Engineer: What is the target, and what are we starting from?

Analyst: It is an Rrf2 family transcriptional regulator from the Bacteroidota/Chlorobiota group, and the sequence may be only one domain of it. Proteins of this family are bacterial regulators that bind DNA.

Engineer: Here are both sequences.

Target: MFSKACEYGIKAAIFIATKSYEDKRVSPKEIAEKINSPQAFTAKILQSLVRNDIVSSVKGAYGGFEIQKNRISQVKLAQIVKAIDGDSIYMAAV

Starting binder, 66 residues: DEKKMKVLEKIESKFNKLLDLLKENKGDKDNEDKYIEIASEIFKELKKFIESNDDEEALEEFLKLN

A model of the two together, with the target as the first chain:
Amino acid sequence: MFSKACEYGIKAAIFIATKSYEDKRVSPKEIAEKINSPQAFTAKILQSLVRNDIVSSVKGAYGGFEIQKNRISQVKLAQIVKAIDGDSIYMAAV
Amino acid sequence: DEKKMKVLEKIESKFNKLLDLLKENKGDKDNEDKYIEIASEIFKELKKFIESNDDEEALEEFLKLN
Repeated sequence: MFSKACEYGIKAAIFIATKSYEDKRVSPKEIAEKINSPQAFTAKILQSLVRNDIVSSVKGAYGGFEIQKNRISQVKLAQIVKAIDGDSIYMAAV
Repeated sequence: DEKKMKVLEKIESKFNKLLDLLKENKGDKDNEDKYIEIASEIFKELKKFIESNDDEEALEEFLKLN
């Protein structure tokens, strides 16, 4: 059964990809605001996307989330769904 | 069955075309909300298809497409 987390993960990936083509990294807060997802829930989604090598997290003052440009067109919808579903991310009441 | 897999492959193809659009436009911040909404609609199409069949096997087959 599909969780709400899958939809948020797909939205997050597209937002990150869009900004990555603009040579920008985005913070978890920016992502949460853009996709209208609670920050704690967004953080869990992002951890799953990083764990499954869909997005990259860069630490530091100028860090954030990105997808390397040469990888963006290779991201699959099934890959995102598998990452979120396989990590059993869910949120009661969503 | 083969018809279910063709529908699932078409849904994945729509996502690939969205990513191609992002690449062609080099992101384009003026349309980022539109890109996000298109992605959401593609996911809702997948969810509706899987849930209408009440078939976790179709979901498992979709995940094998990669």

Engineer: Where does the binder sit?

Analyst: On a mostly greasy surface of the target. F2, I14, F15, L77, A78 and V81 supply much of the hydrophobic area, while E7, K19, E22 and K34 add charge. The binder is three helices. Helix 1 lays F15, L18, L19 and L22 on the target, helix 2 adds E32, I36, F43 and L46, and helix 3 adds F62 and L63.

Engineer: How firm is all this?

Analyst: Structures and binding outcomes here are all computed; none has been measured. Each mutant is compared with the parent sequence, the running best, which is replaced only by a mutant predicted to be better.

Engineer: Start with two substitutions at the F2 end: I to A at position 50 in helix 2, and L to I at position 59 in helix 3.

Analyst: Together they are predicted to be neutral. In the parent sequence, both side chains pack on the target's F2. A50 still does, and I59 reaches M1 as well. K47 loses F2, and F62 and L63 each lose a contact. The likely reason is that small and branched nonpolar groups still suit this greasy end.

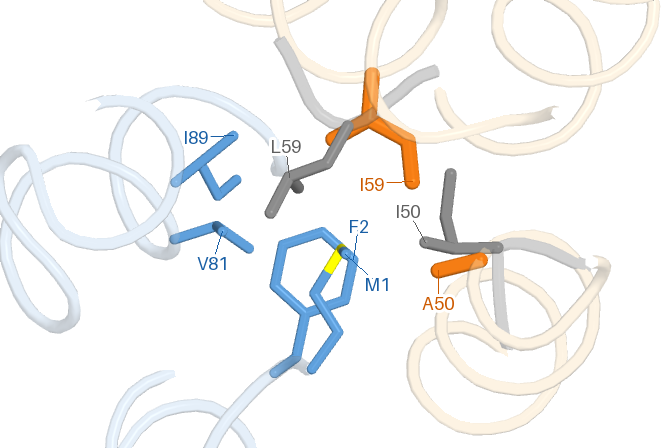
Close-up of I to A at position 50 and L to I at position 59, old side chains gray, new ones orange, and target residues M1, F2, V81 and I89 blue. In every panel, a dashed line is a polar contact in that particular model; a bond that most other predictions lack is treated as absent in the text.

Engineer: Next, L to R at position 22, in the middle of the helix 1 contact, with L to Q at position 59.

Analyst: This mutant is predicted to be strongly deleterious, and the binder settles in a different pose. L22 packs on I14, A17 and Y21. R22 instead meets K4 and Y8 and forms a salt bridge with E7, but lies near the like charges of K4 and K11. Q59 has no steady contact. A charged group probably suits the greasy patch under L22 poorly, though Q59 may contribute.

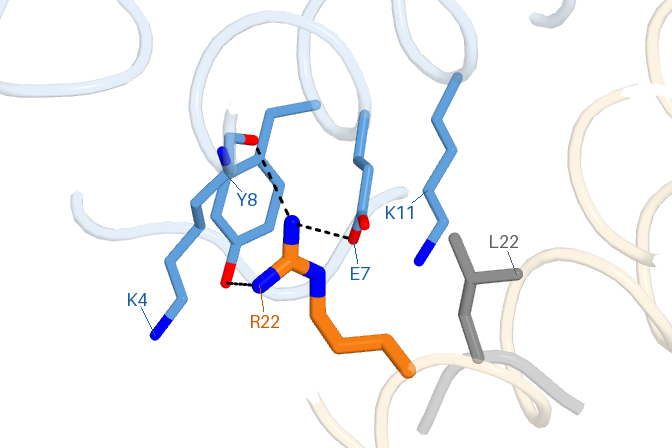
Close-up of L to R at position 22, the old binder laid onto the new pose, with target residues K4, E7, Y8 and K11.

Engineer: What about a smaller polar group there? L to S at position 22, plus three in helix 2: A to S at 39, S to D at 40 and K to M at 47.

Analyst: Strongly deleterious, by prediction. The parent sequence has L22 on I14, A17 and Y21, A39 on I14, S40 hydrogen-bonded to E7, and K47 on F2. The mutant has no reliably modelled complex, so its new contacts can't be read. Losing the greasy bulk of L22 may matter, as may D40 facing the like charge of E7, but four changes came together.

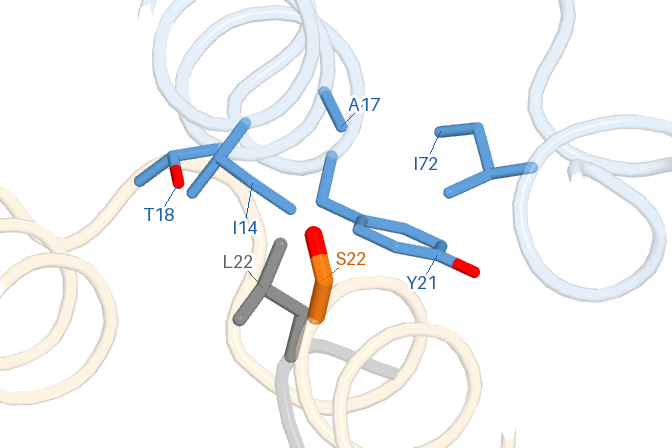
Close-up of L to S at position 22, the mutant laid onto the earlier design's pose, with target residues I14, A17, T18, Y21 and I72.

Engineer: Now both ends of the binder: E to D at position 12 and N to E at 16 in helix 1, L to V at 59 and F to Q at 62 in helix 3.

Analyst: The set is predicted to be neutral. E12 packs on K76 and L77 and hydrogen-bonds to the backbone of L77 and A78; D12 hydrogen-bonds to Y90 instead. N16 touches nothing steadily, whereas E16 forms a salt bridge with K76. V59 and Q62 lose their predecessors' contacts with F2 and with L77, A78 and V81. L8, F49 and I50 gain contacts near the target's C-terminal end, which perhaps offsets the loss.

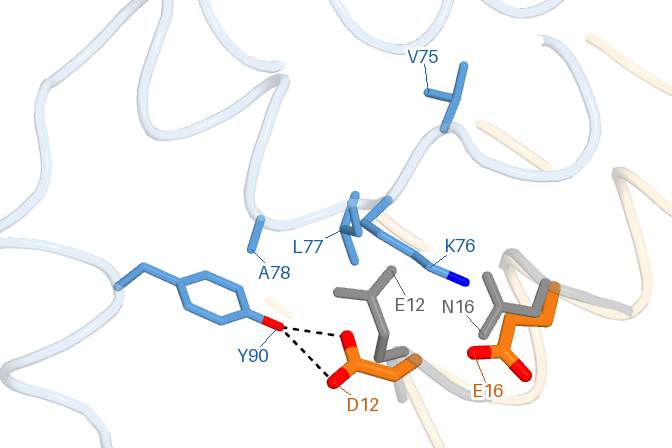
Close-up of E to D at position 12 and N to E at position 16, with target residues V75, K76, L77, A78 and Y90.

Engineer: Two aromatic swaps: F to Y at position 43 in helix 2 and F to W at position 62 in helix 3.

Analyst: Neutral, according to the predictions. Y43 keeps every contact of F43, with F2, C6, E7 and I10, and adds a hydrogen bond to the backbone of S3. W62 stays on L77 and A78 but gives up V81. Both replacements remain large and aromatic, which plausibly explains the small effect.

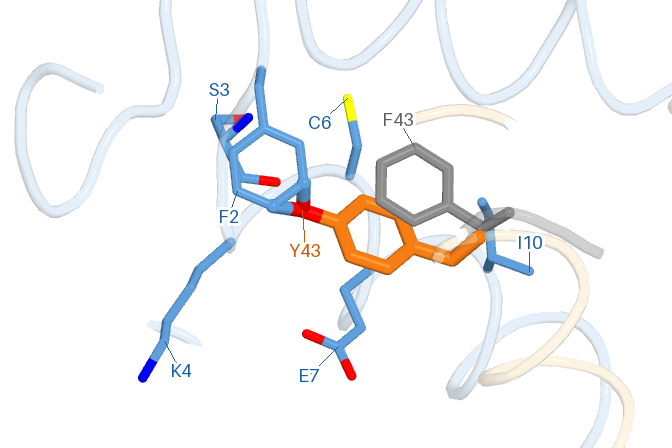
Close-up of F to Y at position 43, with target residues F2, S3, C6, E7 and I10 among those drawn.

Engineer: Four at the Y21 end: N to S at position 16, L to I at 22, K to E at 29 in the loop, and Y to A at 35 in helix 2.

Analyst: Also predicted to be neutral. I22 keeps I14 and Y21 and trades A17 for T18, so a branched greasy group seems to fit. A35 gives up Y35's packing on T18 and only grazes I14. K29 and D28 lose their backbone hydrogen bonds to E22, while G27 gains one and K26 packs on Y21. Position 16 makes no steady contact either way.

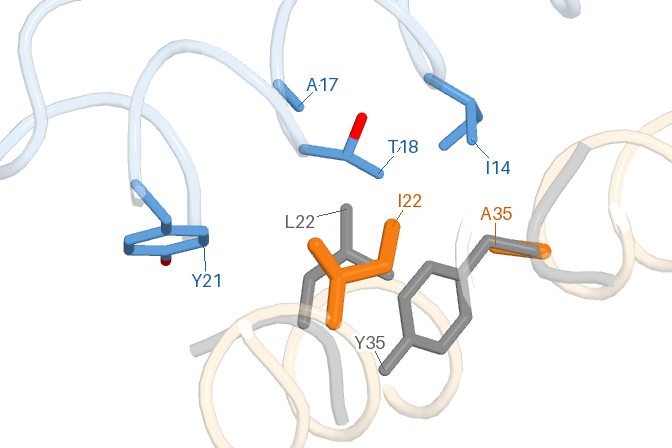
Close-up of L to I at position 22 and Y to A at position 35, with target residues I14, A17, T18 and Y21.

Engineer: Then L to A at position 19 in helix 1, with K to M at position 47 in helix 2.

Analyst: A strongly deleterious pair, by prediction. L19 packs on I72, S73 and V75; A19 only brushes I72 and S73. M47 keeps F2 and adds S3, but F43 loses F2, F15 loses I80 and D28 loses its bond to E22. Alanine is probably too small to fill the space leucine occupied, though the pair doesn't separate the two changes.

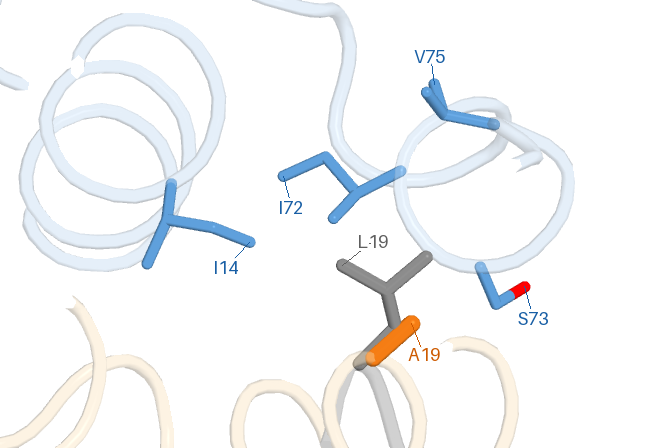
Close-up of L to A at position 19, with target residues I14, I72, S73 and V75.

Engineer: F to W at position 15, in the center of helix 1's contact, and S to R at position 40 in helix 2?

Analyst: Predicted to be neutral. F15 packs on I14, V75, K76, L77 and I80. W15 keeps most of that, adds I10 and hydrogen-bonds to the backbone of V75. R40 swaps a hydrogen bond to E7 for packing on E7 and K11. E12 loses its contacts with K76 and L77, which may cancel the gains.

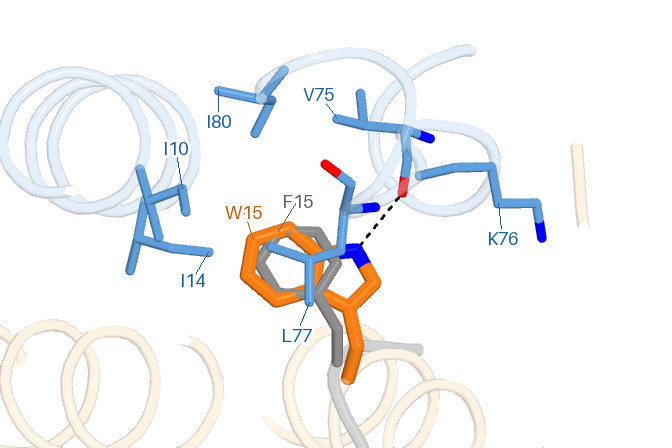
Close-up of F to W at position 15, with target residues I10, I14, V75, K76, L77 and I80.

Engineer: N to E again at position 16, now with L to Y at position 46 in helix 2.

Analyst: This mutant is predicted to be neutral. L46 packs on F2, while Y46 turns to M1, L77 and V81. F43 and K47 lose F2, and F62 loses L77, but L63 and N66 gain A78. E16 makes no steady contact this time. Tyrosine's large ring may compensate by finding other greasy neighbors.

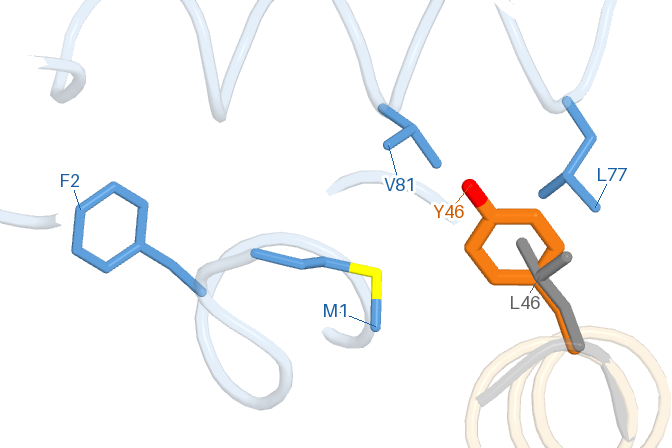
Close-up of L to Y at position 46, with target residues M1, F2, L77 and V81.

Engineer: Back to position 19, this time L to Q, with I to F at position 50.

Analyst: Neutral in the predictions. Q19 still packs on S73 and hydrogen-bonds to the backbone of I72 and V75, replacing L19's greasy contacts with polar ones. F50 stays on F2, as I50 does. E12 loses K76 and L77. Glutamine's length and polarity probably let it stay engaged here.

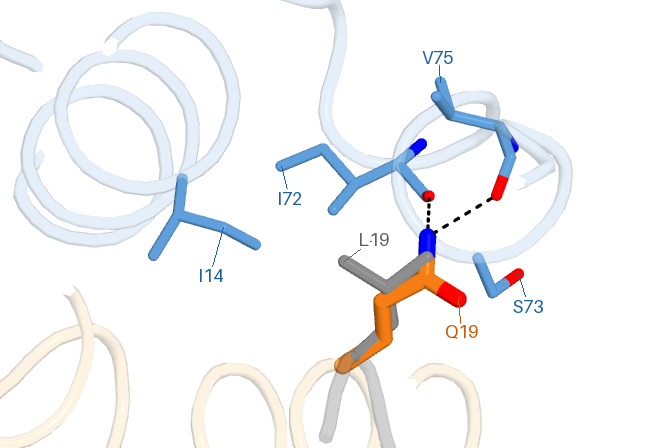
Close-up of L to Q at position 19, with target residues I14, I72, S73 and V75.

Engineer: A broader set: F to V at position 15, E to M at 32, L to A at 46 and F to Y at 62.

Analyst: It is predicted to be strongly deleterious, and the complex can't be placed dependably. At stake are F15's broad greasy contact, L46 on F2, F62 on L77, A78 and V81, and E32's salt bridges with K19 and K34. Removing E32's negative charge opposite two lysines is a plausible cost, as is shrinking F15, but the predictions don't isolate either.

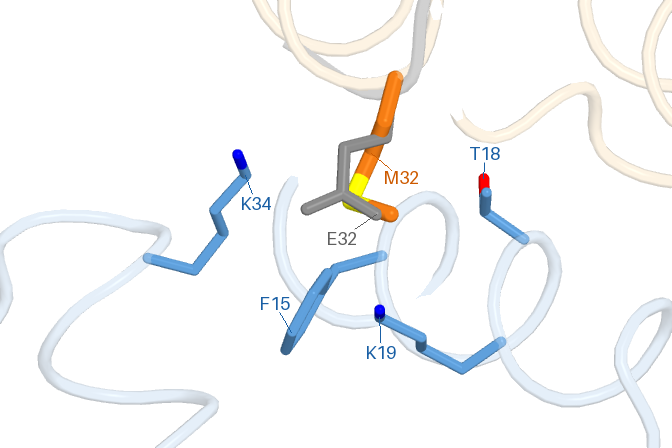
Close-up of E to M at position 32, with target residues F15, T18, K19 and K34.

Engineer: What happens with L to A at position 46 alongside just D to S at position 33, near the start of helix 2?

Analyst: That pair is predicted to be neutral. A46 merely grazes F2 and L77 where L46 packed on F2. S33 replaces a salt bridge to K34 with a hydrogen bond. F15 loses I80, but F43 gains V81, K44 forms a salt bridge with E7, and K47 hydrogen-bonds to the backbone of F2. Those gains may cover for the smaller side chain.

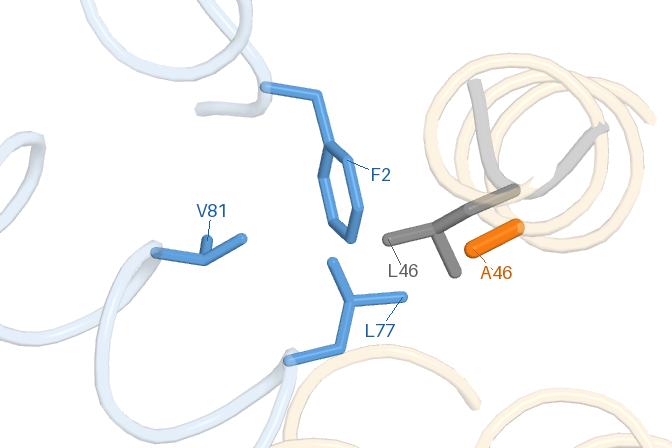
Close-up of L to A at position 46, with target residues F2, L77 and V81.

Engineer: E to I at position 32, then, with K to L at position 47.

Analyst: Strongly deleterious, the predictions say. I32 still packs on F15 and T18 but loses the salt bridges with K19 and K34. L47 has no steady contact where K47 packed on F2, and D28 loses its bond to E22. The missing negative charge is a reasonable suspect, with L47 as a possible partner.

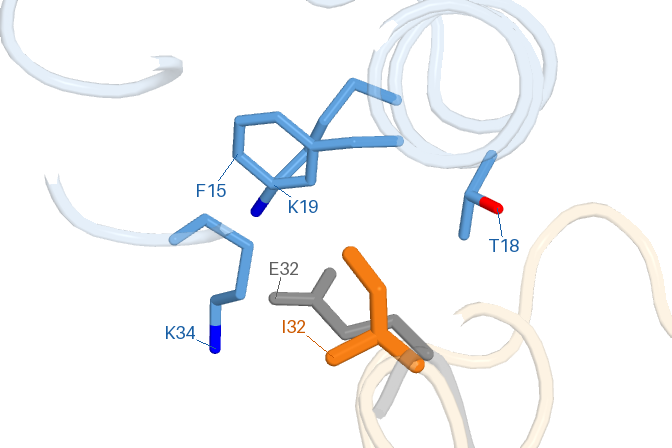
Close-up of E to I at position 32, with target residues F15, T18, K19 and K34.

Engineer: Now E to W at position 12, I to G at 42, L to F at 46 and I to Y at 50.

Analyst: Another mutant predicted to be strongly deleterious, again without a trustworthy pose. The parent sequence has E12 on K76 and L77, L46 and I50 on F2, and I42 just touching L77. Glycine commonly loosens helices, so G42 may be a problem, but nothing here separates it from the three bulky aromatics.

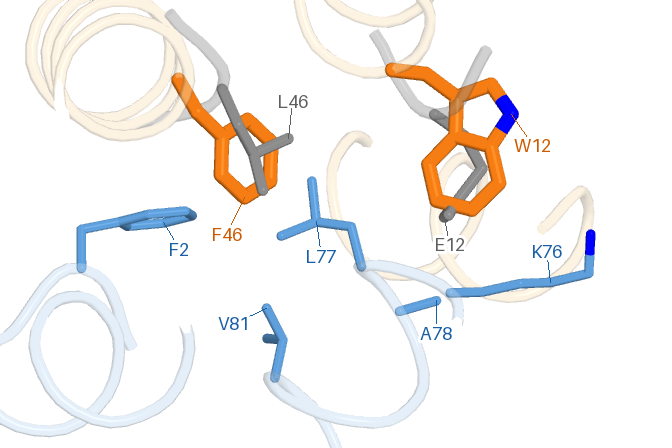
Close-up of E to W at position 12 and L to F at position 46, with target residues F2, K76, L77, A78 and V81.

Engineer: F to L at positions 15 and 62, K to Q at 23 and S to A at 40?

Analyst: The combination is predicted to be strongly deleterious, and its new contacts can't be read with confidence. It replaces F15 and F62, the hydrogen bond from S40 to E7, and K23's packing on Y21. Two aromatic rings are lost at once, which may weaken the greasy contact, but the blame can't be divided.

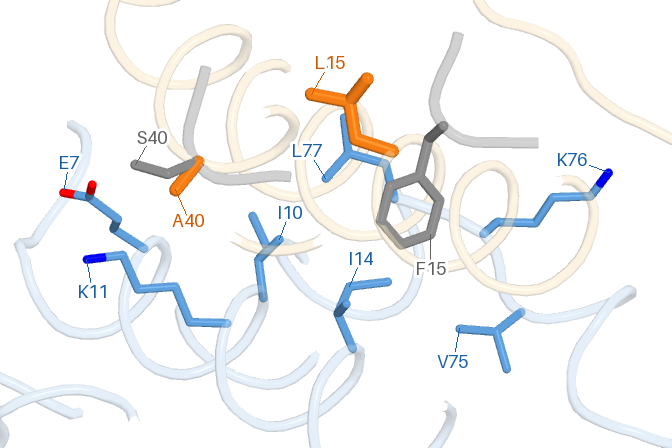
Close-up of F to L at position 15 and S to A at position 40, the mutant laid onto the earlier design's pose, with target residues E7, I10, K11, I14 and L77 among those drawn.

Engineer: L to I at position 22 again, now with only N to H at position 66, in the C-terminal tail.

Analyst: This pair is predicted to be beneficial, so I22 and H66 enter the parent sequence. I22 again packs on I14, T18 and Y21 rather than I14, A17 and Y21. N66 grazes K76; H66 lightly touches A78, Q79 and K82. L63 gains A78 but loses K82, L19 loses S73, and F62 loses L77. The contacts are traded more than added, so they don't clearly explain the gain.

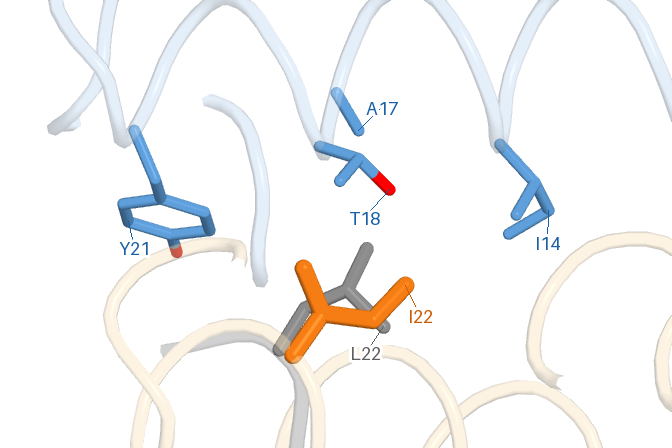
Close-up of L to I at position 22, with target residues I14, A17, T18 and Y21.

Engineer: On that new parent sequence, S to E at position 13 in helix 1 and Y to A at position 35 in helix 2.

Analyst: Predicted to be deleterious. Position 13 has no steady contact before or after. Y35 packs on T18, while A35 only skims I14. D28 and K29 lose their backbone hydrogen bonds to E22, G27 gains one, and I22 adds A17. Less bulk at position 35 might contribute, but the same substitution sat in a neutral mutant earlier, so the cause stays open.

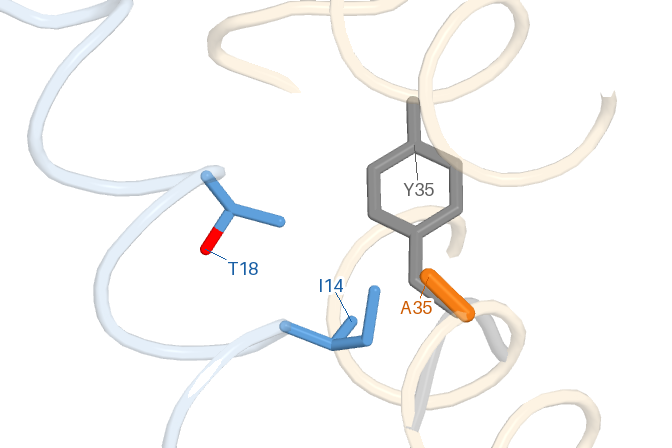
Close-up of Y to A at position 35, with target residues I14 and T18.

Engineer: F to L at position 15 once more, with D to P at 33, L to Y at 46 and E to A at 51.

Analyst: The predictions call this deleterious. L15 keeps I14, K76 and L77 but loses V75 and I80, as expected of a smaller side chain. P33 loses the salt bridge with K34. Y46 moves from F2 to L77 and V81, E32 gains T18, and position 51 touches nothing steadily. The smaller group at 15 and the lost charge at 33 are both candidates.

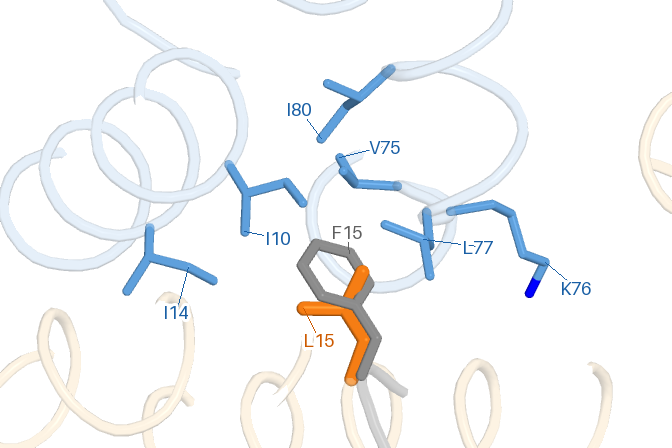
Close-up of F to L at position 15, with target residues I10, I14, V75, K76, L77 and I80.

Engineer: And K to V at position 26 in the loop, Y to A at 35, D to G at 55 and E to R at 60, both in helix 3?

Analyst: Predicted to be beneficial, and all four join the parent sequence. K26 grazes Y21 and E22, whereas V26 packs on Y21, a sensible match of greasy surfaces. A35 lightly touches I14 and T18, R60 reaches D85 faintly, and position 55 has no steady contact. L19 gains S73 and E32 gains T18, while the hydrogen bonds of D28 and K29 to E22 and of S40 to E7 disappear. No single substitution can claim the gain.

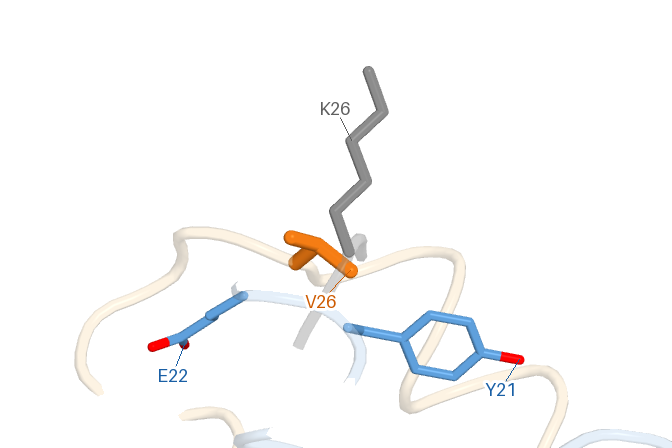
Close-up of K to V at position 26, with target residues Y21 and E22.

Engineer: So which sequence is the overall best?

Analyst: This last one, predicted to bind better than the starting design. It carries I22, V26, A35, G55, R60 and H66.

Final binder: DEKKMKVLEKIESKFNKLLDLIKENVGDKDNEDKAIEIASEIFKELKKFIESNDGEEALREFLKLH

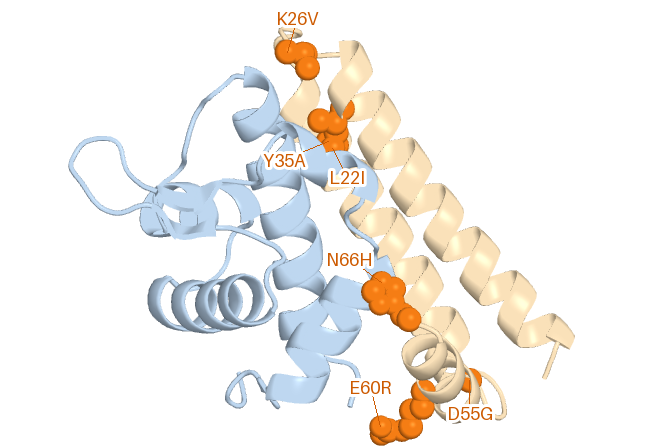
The whole final complex, target pale blue and binder pale orange, with the side chains that differ from the start as orange spheres.

Engineer: What does this target want from a binder?

Analyst: The predictions favor a greasy helix 1. Position 15 wants a large aromatic: W is tolerated, while every mutant with L or V there fares worse, always alongside other changes. Position 22 wants a branched nonpolar side chain, L or I, against I14 and Y21; R and S appear only in strongly deleterious mutants. Position 19 needs reach, since L and Q hold the I72 to V75 stretch, while A comes with a large predicted loss, shared with M47.

Engineer: And helix 2?

Analyst: Keep E at position 32, facing K19 and K34; both nonpolar replacements sit in strongly deleterious mutants, though never alone. An aromatic at 43 suits F2, C6 and I10. K47 is best left alone, because M and L there appear only in strongly deleterious sets, without proof that they cause the loss.

Engineer: Where is there freedom?

Analyst: Around F2. Position 50 accepts A or F, 59 accepts I or V, and 46 accepts Y or A in some combinations. Position 62 tolerates W, and even Q in one set. Near Y21, a nonpolar residue at 26 looks promising but unisolated, and A35 has mixed results. What to avoid is charge or small polar groups at 22, shrinking 15, and removing the negative charge at 32. All of this is what the predictions favor, and whether any of these designs really binds remains unknown.